Recognition of a bacterial UPF0235 protein by a nanobody

The target is D0433_08540, a small bacterial protein of the UPF0235 family, and the binder is a nanobody of 114 residues.

Target sequence: MSGKYIAVYVHPRARQRRIALRGENRYEVWVPEAPADGAANKAVQRLLAEALTVAPSRLALIRGHTSRKKVFQLMSA

Starting nanobody: QVQLVETGGGLVQPGGSLRLSCTASGFIFSKRAMTWYRQAPGKQRELVAVINASGRIPNYTDSVRGRFTISRDNTKNMVYLQMNSLKPEDTAVYYCNVFNSNSWGQGTQVTVSS

The site combines helix, strand and loop. Target residues Glu50, Ala51 and Leu52 end a helix that runs into a loop at Thr53 and Val54, while the strands contribute the nonpolar side chains of Ile6, Ile19, Leu21 and Leu74. Further charge comes from target Lys4, Arg18, Arg22, Glu24 and Arg58.

Numbering is sequential along each chain and follows no antibody convention. In the starting complex, binder Ala33 in CDR1 and Phe99 in CDR3 both rest against target Leu52, and binder Phe99 and Asn100 meet target Leu74. CDR2 holds the end of the helix through binder Asn52, Ala53 and Ile57. The framework also takes part, with a hydrogen bond from binder Tyr37 to target Glu24 and a salt bridge from binder Asp62 to target Arg22.

All structures and binding outcomes here are computed, and none has been measured. Each round mutates the parent sequence, meaning the best nanobody up to that point.

1. Due to A33N in CDR1 and R56E in CDR2, the predicted interaction is severely undermined. In the parent, binder Ala33 lies against target Leu52, and binder Arg56 has no steady partner. The variant cannot be placed reliably on the target. A polar amide beside leucine may be costly, as may the charge reversal, but the two effects cannot be separated.

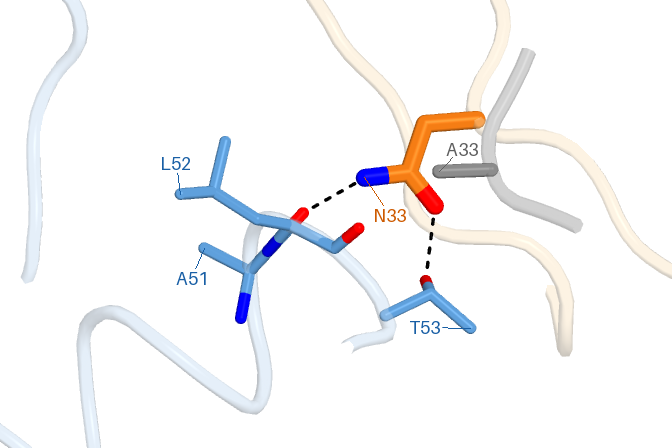
The A33N mutation, with the old side chain in gray, the new one in orange, and target Ala51, Leu52 and Thr53 in blue. Each close-up shows one of several predicted models, with close polar atoms joined by dashes; some don't hold up in repeat predictions, and the text doesn't count them.

2. As for A33G with the CDR3 mutation F99W, the nanobody is predicted to end up binding worse. Glycine gives up the contact with target Leu52 and only grazes Thr53. Tryptophan keeps target Leu52 and Leu74 and adds Ile6 and Val54. The broader aromatic contact either fails to repay the missing methyl group or carries a cost of its own.

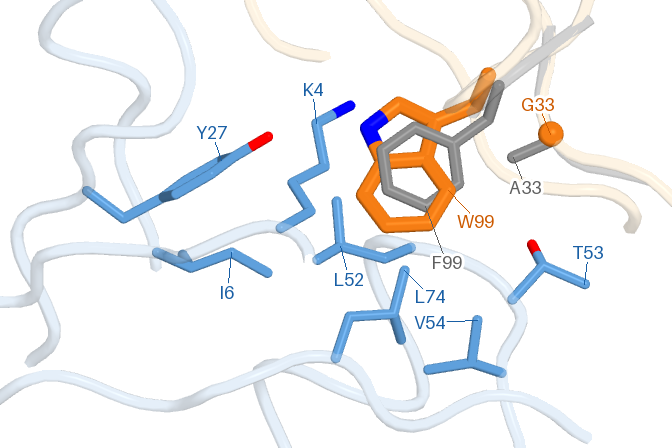
A33G and F99W, shown with target Ile6, Leu52, Thr53, Val54 and Leu74.

3. The bottom line on N52L and I57F, both in CDR2, is much poorer predicted binding. In the parent, both binder residues touch target Ala51, and binder Asn52 hydrogen-bonds to the backbone of target Glu50. Leucine cannot make that bond, and phenylalanine needs more room than isoleucine. Either could explain why no convincing complex emerges.

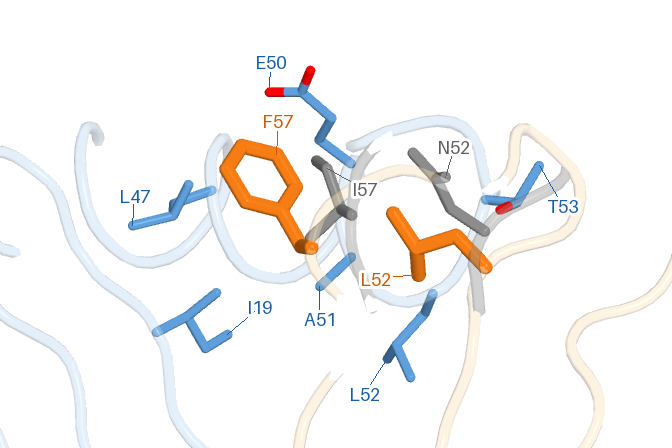
N52L and I57F, shown with target Leu47, Glu50 and Ala51.

4. The F99I variant, built from the parent sequence, is predicted to be by far the weaker binder. The ring of binder Phe99 spans target Leu52 and Leu74, whereas isoleucine yields no well-defined binding mode. Hydrophobicity alone seems insufficient here, perhaps because a short, branched side chain cannot bridge the two leucines.

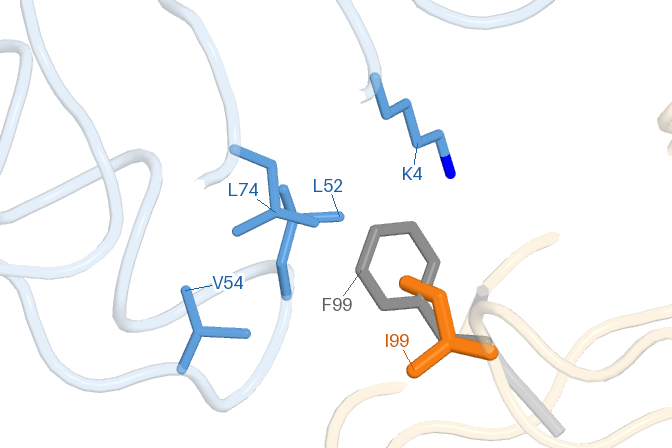
F99I beside target Lys4, Leu52, Val54 and Leu74.

5. Due to A33L, the modelled interaction is greatly weakened. Leucine might seem a natural partner for target Leu52, which the alanine already touches, yet the position of the nanobody becomes uncertain. Since this mutation stands alone, it suggests that there is room for little more than a methyl group.

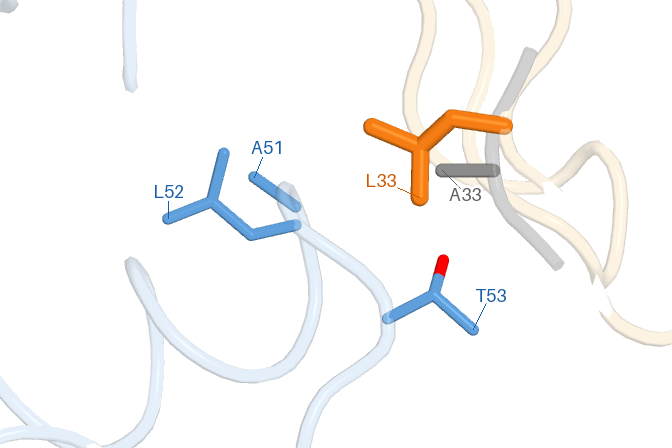
A33L beside target Ala51, Leu52 and Thr53.

6. With N52S and A53P in CDR2, the nanobody ends up binding far worse in the prediction. Binder Asn52 normally bonds to the backbone of target Glu50, and the backbone of binder Ala53 to target Thr53. Serine may be too short, while proline lacks an amide hydrogen and constrains the loop. No dependable structure is available to tell which matters more.

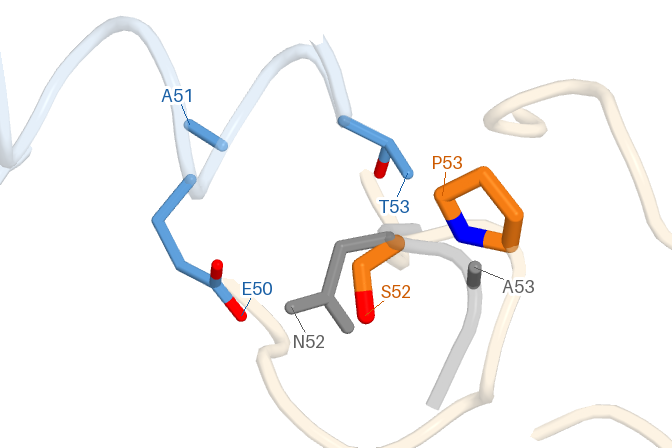
N52S and A53P, shown with target Glu50, Ala51 and Thr53.

7. The net result of N59R in CDR2 is poorer predicted binding. Binder Asn59 touches target Leu21, whereas arginine reaches target Ile19 and Ala51 and hydrogen-bonds to the backbone of the latter. These contacts do not explain the decline, although confining a long, charged side chain among nonpolar groups may cost more than it returns.

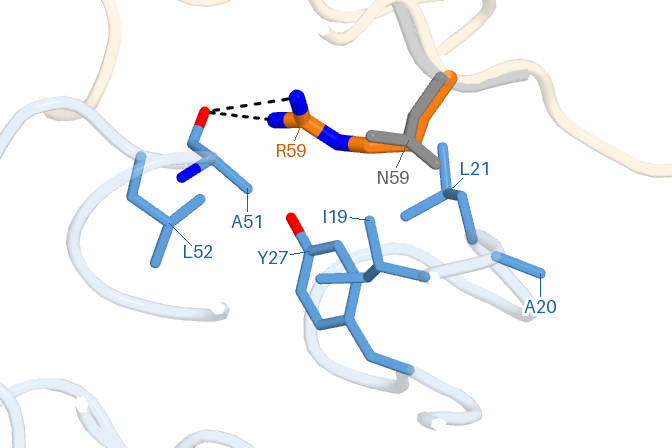
N59R among target Ile19, Leu21, Tyr27 and Ala51.

8. The variant carrying F99Y and N100D in CDR3 is predicted to be a stronger binder than its parent. Tyrosine preserves the ring contacts with target Leu52 and Leu74 and adds Val54. Aspartate stays against target Leu74 and forms salt bridges with Lys4 and Arg58, which neutral asparagine could not. Charge pairing is a plausible source of the gain, though neither mutation is isolated. Both enter the parent sequence.

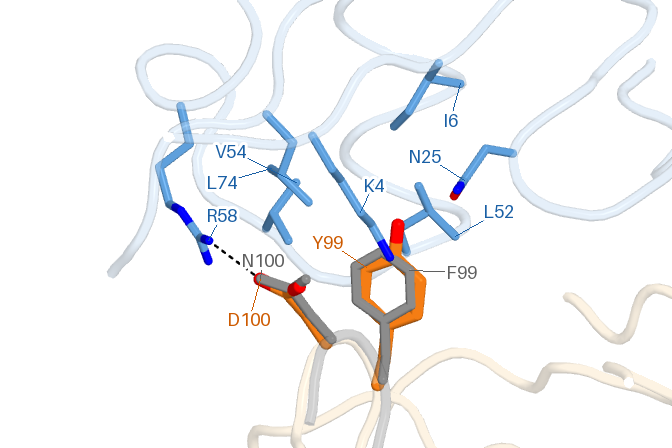
F99Y and N100D, shown with target Lys4, Leu52, Val54, Arg58 and Leu74.

9. Due to N52H and Y99W, the computed interaction is badly undermined. Both mutations enlarge a contact residue, one at the backbone of target Glu50 and the other over target Leu52, Val54 and Leu74. The variant finds no settled orientation, possibly because of crowding at either place.

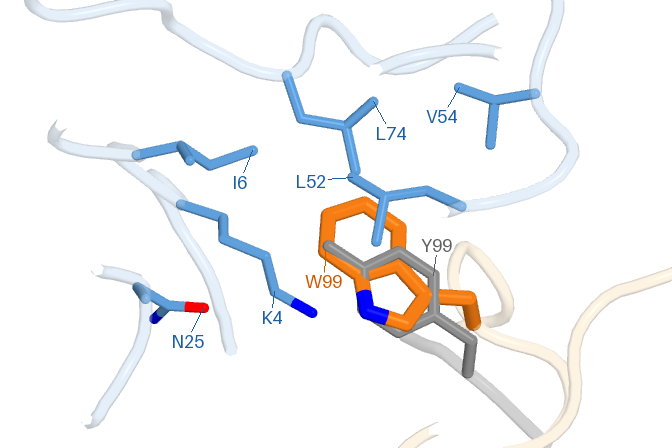
Y99W beside target Ile6, Leu52, Val54 and Leu74.

10. As for N59T, the nanobody is expected to end up binding better. In the current parent, binder Asn59 touches target Leu21 and hydrogen-bonds to its backbone. Threonine leans instead on target Ile19, while binder Arg65 loses its bond to target Leu21 and binder Tyr99 its contact with target Val54. A compact, partly nonpolar side chain may suit this strand well enough to outweigh those losses. The mutation is carried forward.

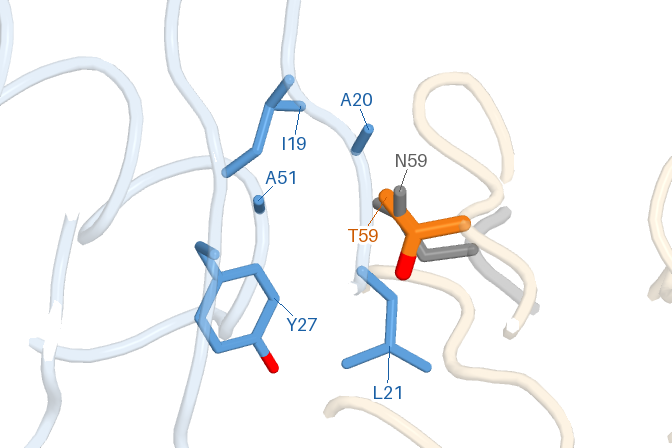
N59T among target Ile19, Ala20, Leu21 and Tyr27.

11. The bottom line on A33R with T59I is much poorer computed binding. Arginine adds a hydrogen bond to the backbone of target Leu52 and a contact with Thr53, and isoleucine extends from target Ile19 to Ala20, Leu21 and Tyr27. However, the nanobody shifts, parting binder Tyr37 from target Glu24 and binder Leu47 from target Leu21. The larger side chains seem to gain local contacts at the framework's expense.

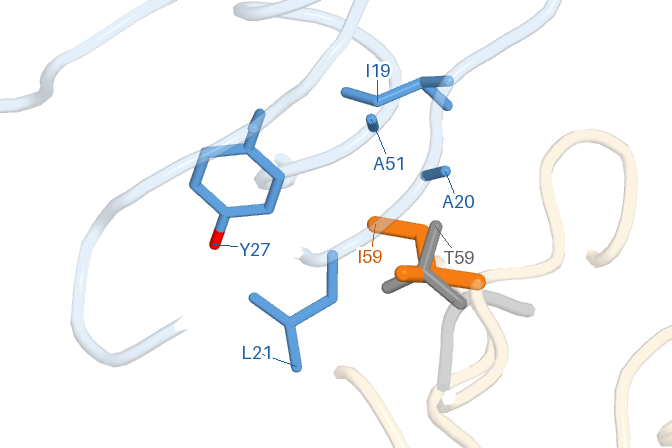
T59I among target Ile19, Ala20, Leu21 and Tyr27.

12. Built from the parent sequence, the variant with I57T and Y99F is modelled as the weaker binder. Threonine keeps isoleucine's contact with target Ala51 but loses Glu50. Phenylalanine retains target Leu52 and Leu74 and picks up Val54. Reduced coverage of the helix is a likely cause, although removal of the tyrosine hydroxyl may also count.

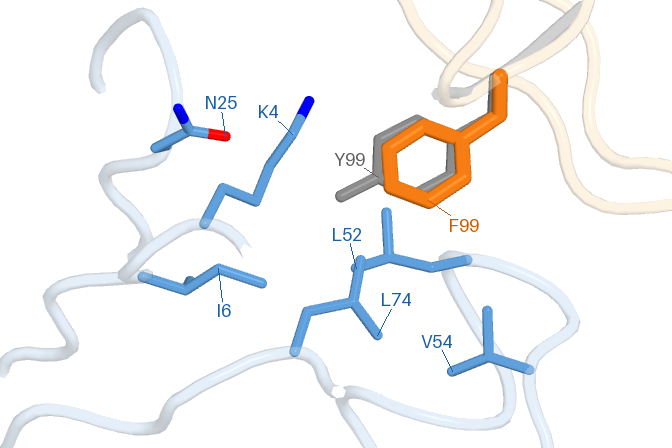
Y99F beside target Lys4, Leu52, Val54 and Leu74.

13. Due to Y99E, the predicted interaction is sharply weakened. The ring lying across target Leu52 and Leu74 gives way to a carboxylate, and no credible complex remains. Although the target has basic residues nearby, this position faces nonpolar surface, where a charge would probably shed water without compensation.

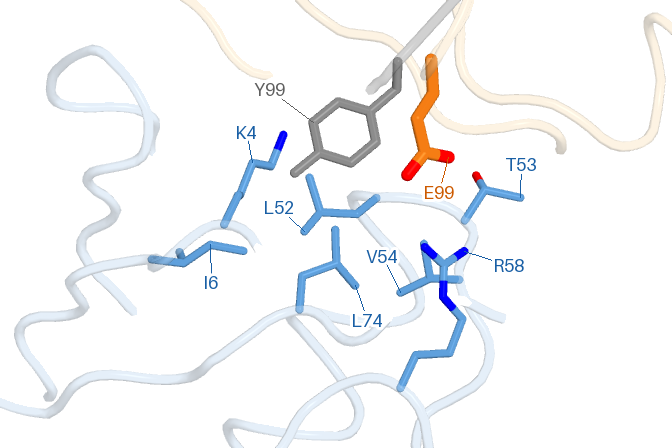
Y99E beside target Lys4, Leu52, Arg58 and Leu74.

14. With P58K in CDR2 and D100E in CDR3, the nanobody ends up binding better in the model. Glutamate keeps the salt bridge to target Arg58, gives up the one to Lys4 and lies along Leu74, while binder Tyr99 regains target Val54. Binder position 58 has no steady contact before or after. The longer acid may fit better, but an indirect effect of replacing proline cannot be excluded. Both mutations join the parent sequence.

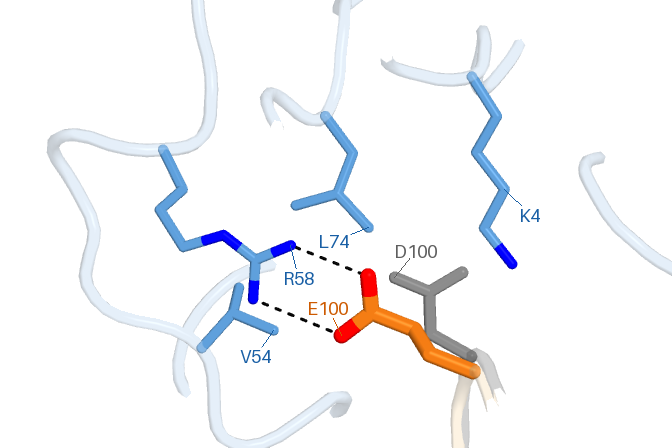
D100E beside target Lys4, Val54, Arg58 and Leu74.

15. The net result of V50I and I57P in CDR2 is far poorer predicted binding. Binder Val50 only brushes target Tyr27, Ala51 and Leu52, while binder Ile57 covers target Glu50 and Ala51. The variant has no reliable placement. Proline could remove that cover or distort the loop, and the extra carbon at binder position 50 could add crowding.

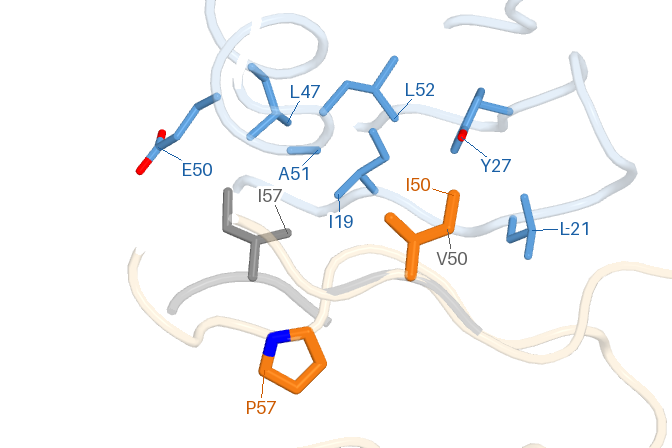
V50I and I57P laid onto the parent's pose, with target Tyr27, Glu50, Ala51 and Leu52.

16. The N52D variant is expected to be a weaker binder than its parent. Aspartate has nearly the shape of asparagine and still touches target Ala51, but it cannot donate the hydrogen bond to the backbone of target Glu50. This points to the value of the amide donor, although repulsion from the same glutamate may contribute.

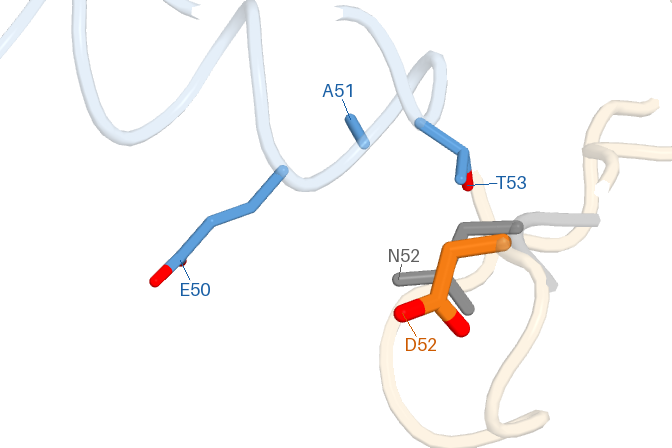
N52D beside target Glu50, Ala51 and Thr53.

17. Due to K31H in CDR1 and I57F, the modelled interaction is severely undermined. Histidine, like lysine before it, merely skims target Thr53. Phenylalanine keeps target Glu50 and Ala51 and adds target Leu47. The contacts do not account for so large a decline.

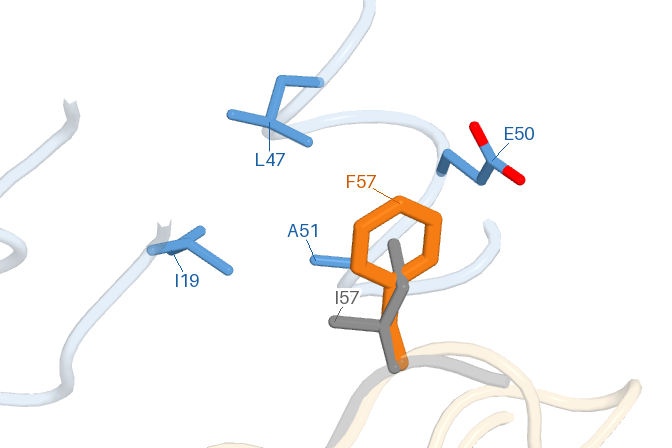
I57F beside target Ile19, Leu47, Glu50 and Ala51.

18. As for N52Y, the nanobody is predicted to end up binding far worse. A large ring replaces the small amide that sits against target Ala51 and bonds to the backbone of Glu50, and the geometry of the complex is left unresolved. Tyrosine can donate a hydrogen bond, but its hydroxyl probably lies too far out to make this one.

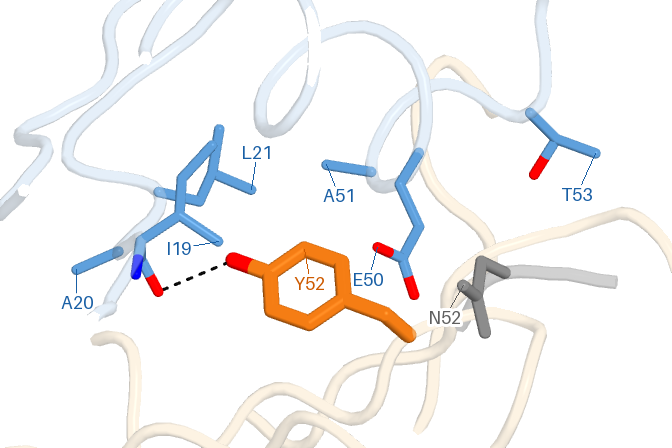
N52Y, shown with target Ile19, Glu50, Ala51 and Thr53.

19. The bottom line on I57T with Y99R is much poorer predicted binding. Threonine offers less surface than isoleucine to target Glu50 and Ala51. Arginine brings positive charge to the nonpolar patch of target Leu52, Val54 and Leu74, near Lys4. Both may contribute, but no trustworthy arrangement emerges to show how.

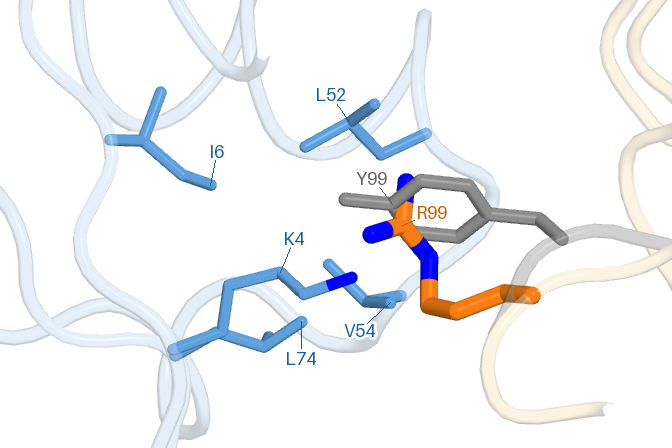
Y99R beside target Lys4, Leu52, Val54 and Leu74.

The best design is that of round 14, which carries P58K, N59T, F99Y and N100E. It is predicted to bind far better than the starting nanobody, and its interface is modelled with confidence.

Final nanobody: QVQLVETGGGLVQPGGSLRLSCTASGFIFSKRAMTWYRQAPGKQRELVAVINASGRIKTYTDSVRGRFTISRDNTKNMVYLQMNSLKPEDTAVYYCNVYESNSWGQGTQVTVSS

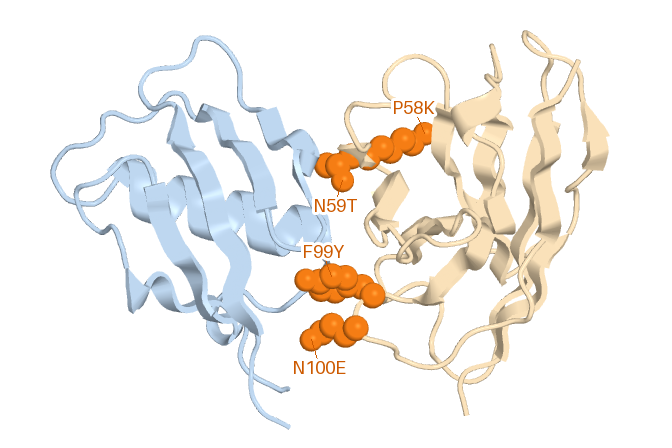
The whole final complex, with the target in pale blue, the binder in pale orange and the side chains that differ from the start as orange spheres.

In CDR3, the predictions favor an aromatic ring next to an acid. Binder position 99 takes tyrosine or phenylalanine across target Leu52, Val54 and Leu74, and binder position 100 takes glutamate or aspartate to pair with target Arg58.

At the end of the target helix, they favor a close fit: a small Ala33 on the binder, the amide donor of Asn52, the backbone hydrogen bond of Ala53 and the nonpolar cover of Ile57. Binder Arg56 adds a salt bridge to target Glu50 in the final model. Over target Ile19 and Leu21, threonine is the preferred residue at binder position 59. The framework contacts of binder Tyr37, Leu47 and Asp62 are present in both the starting and final designs, although no mutation tests them.

The predictions argue against glutamate or isoleucine at binder position 99, added bulk at 33, arginine at 59 and every replacement tried for Asn52. Substitutions at binder position 57 and tryptophan or arginine at 99 also fare poorly, though they appear only alongside other mutations. Side chains matched to this surface in size and polarity are favored over those that simply touch more of it.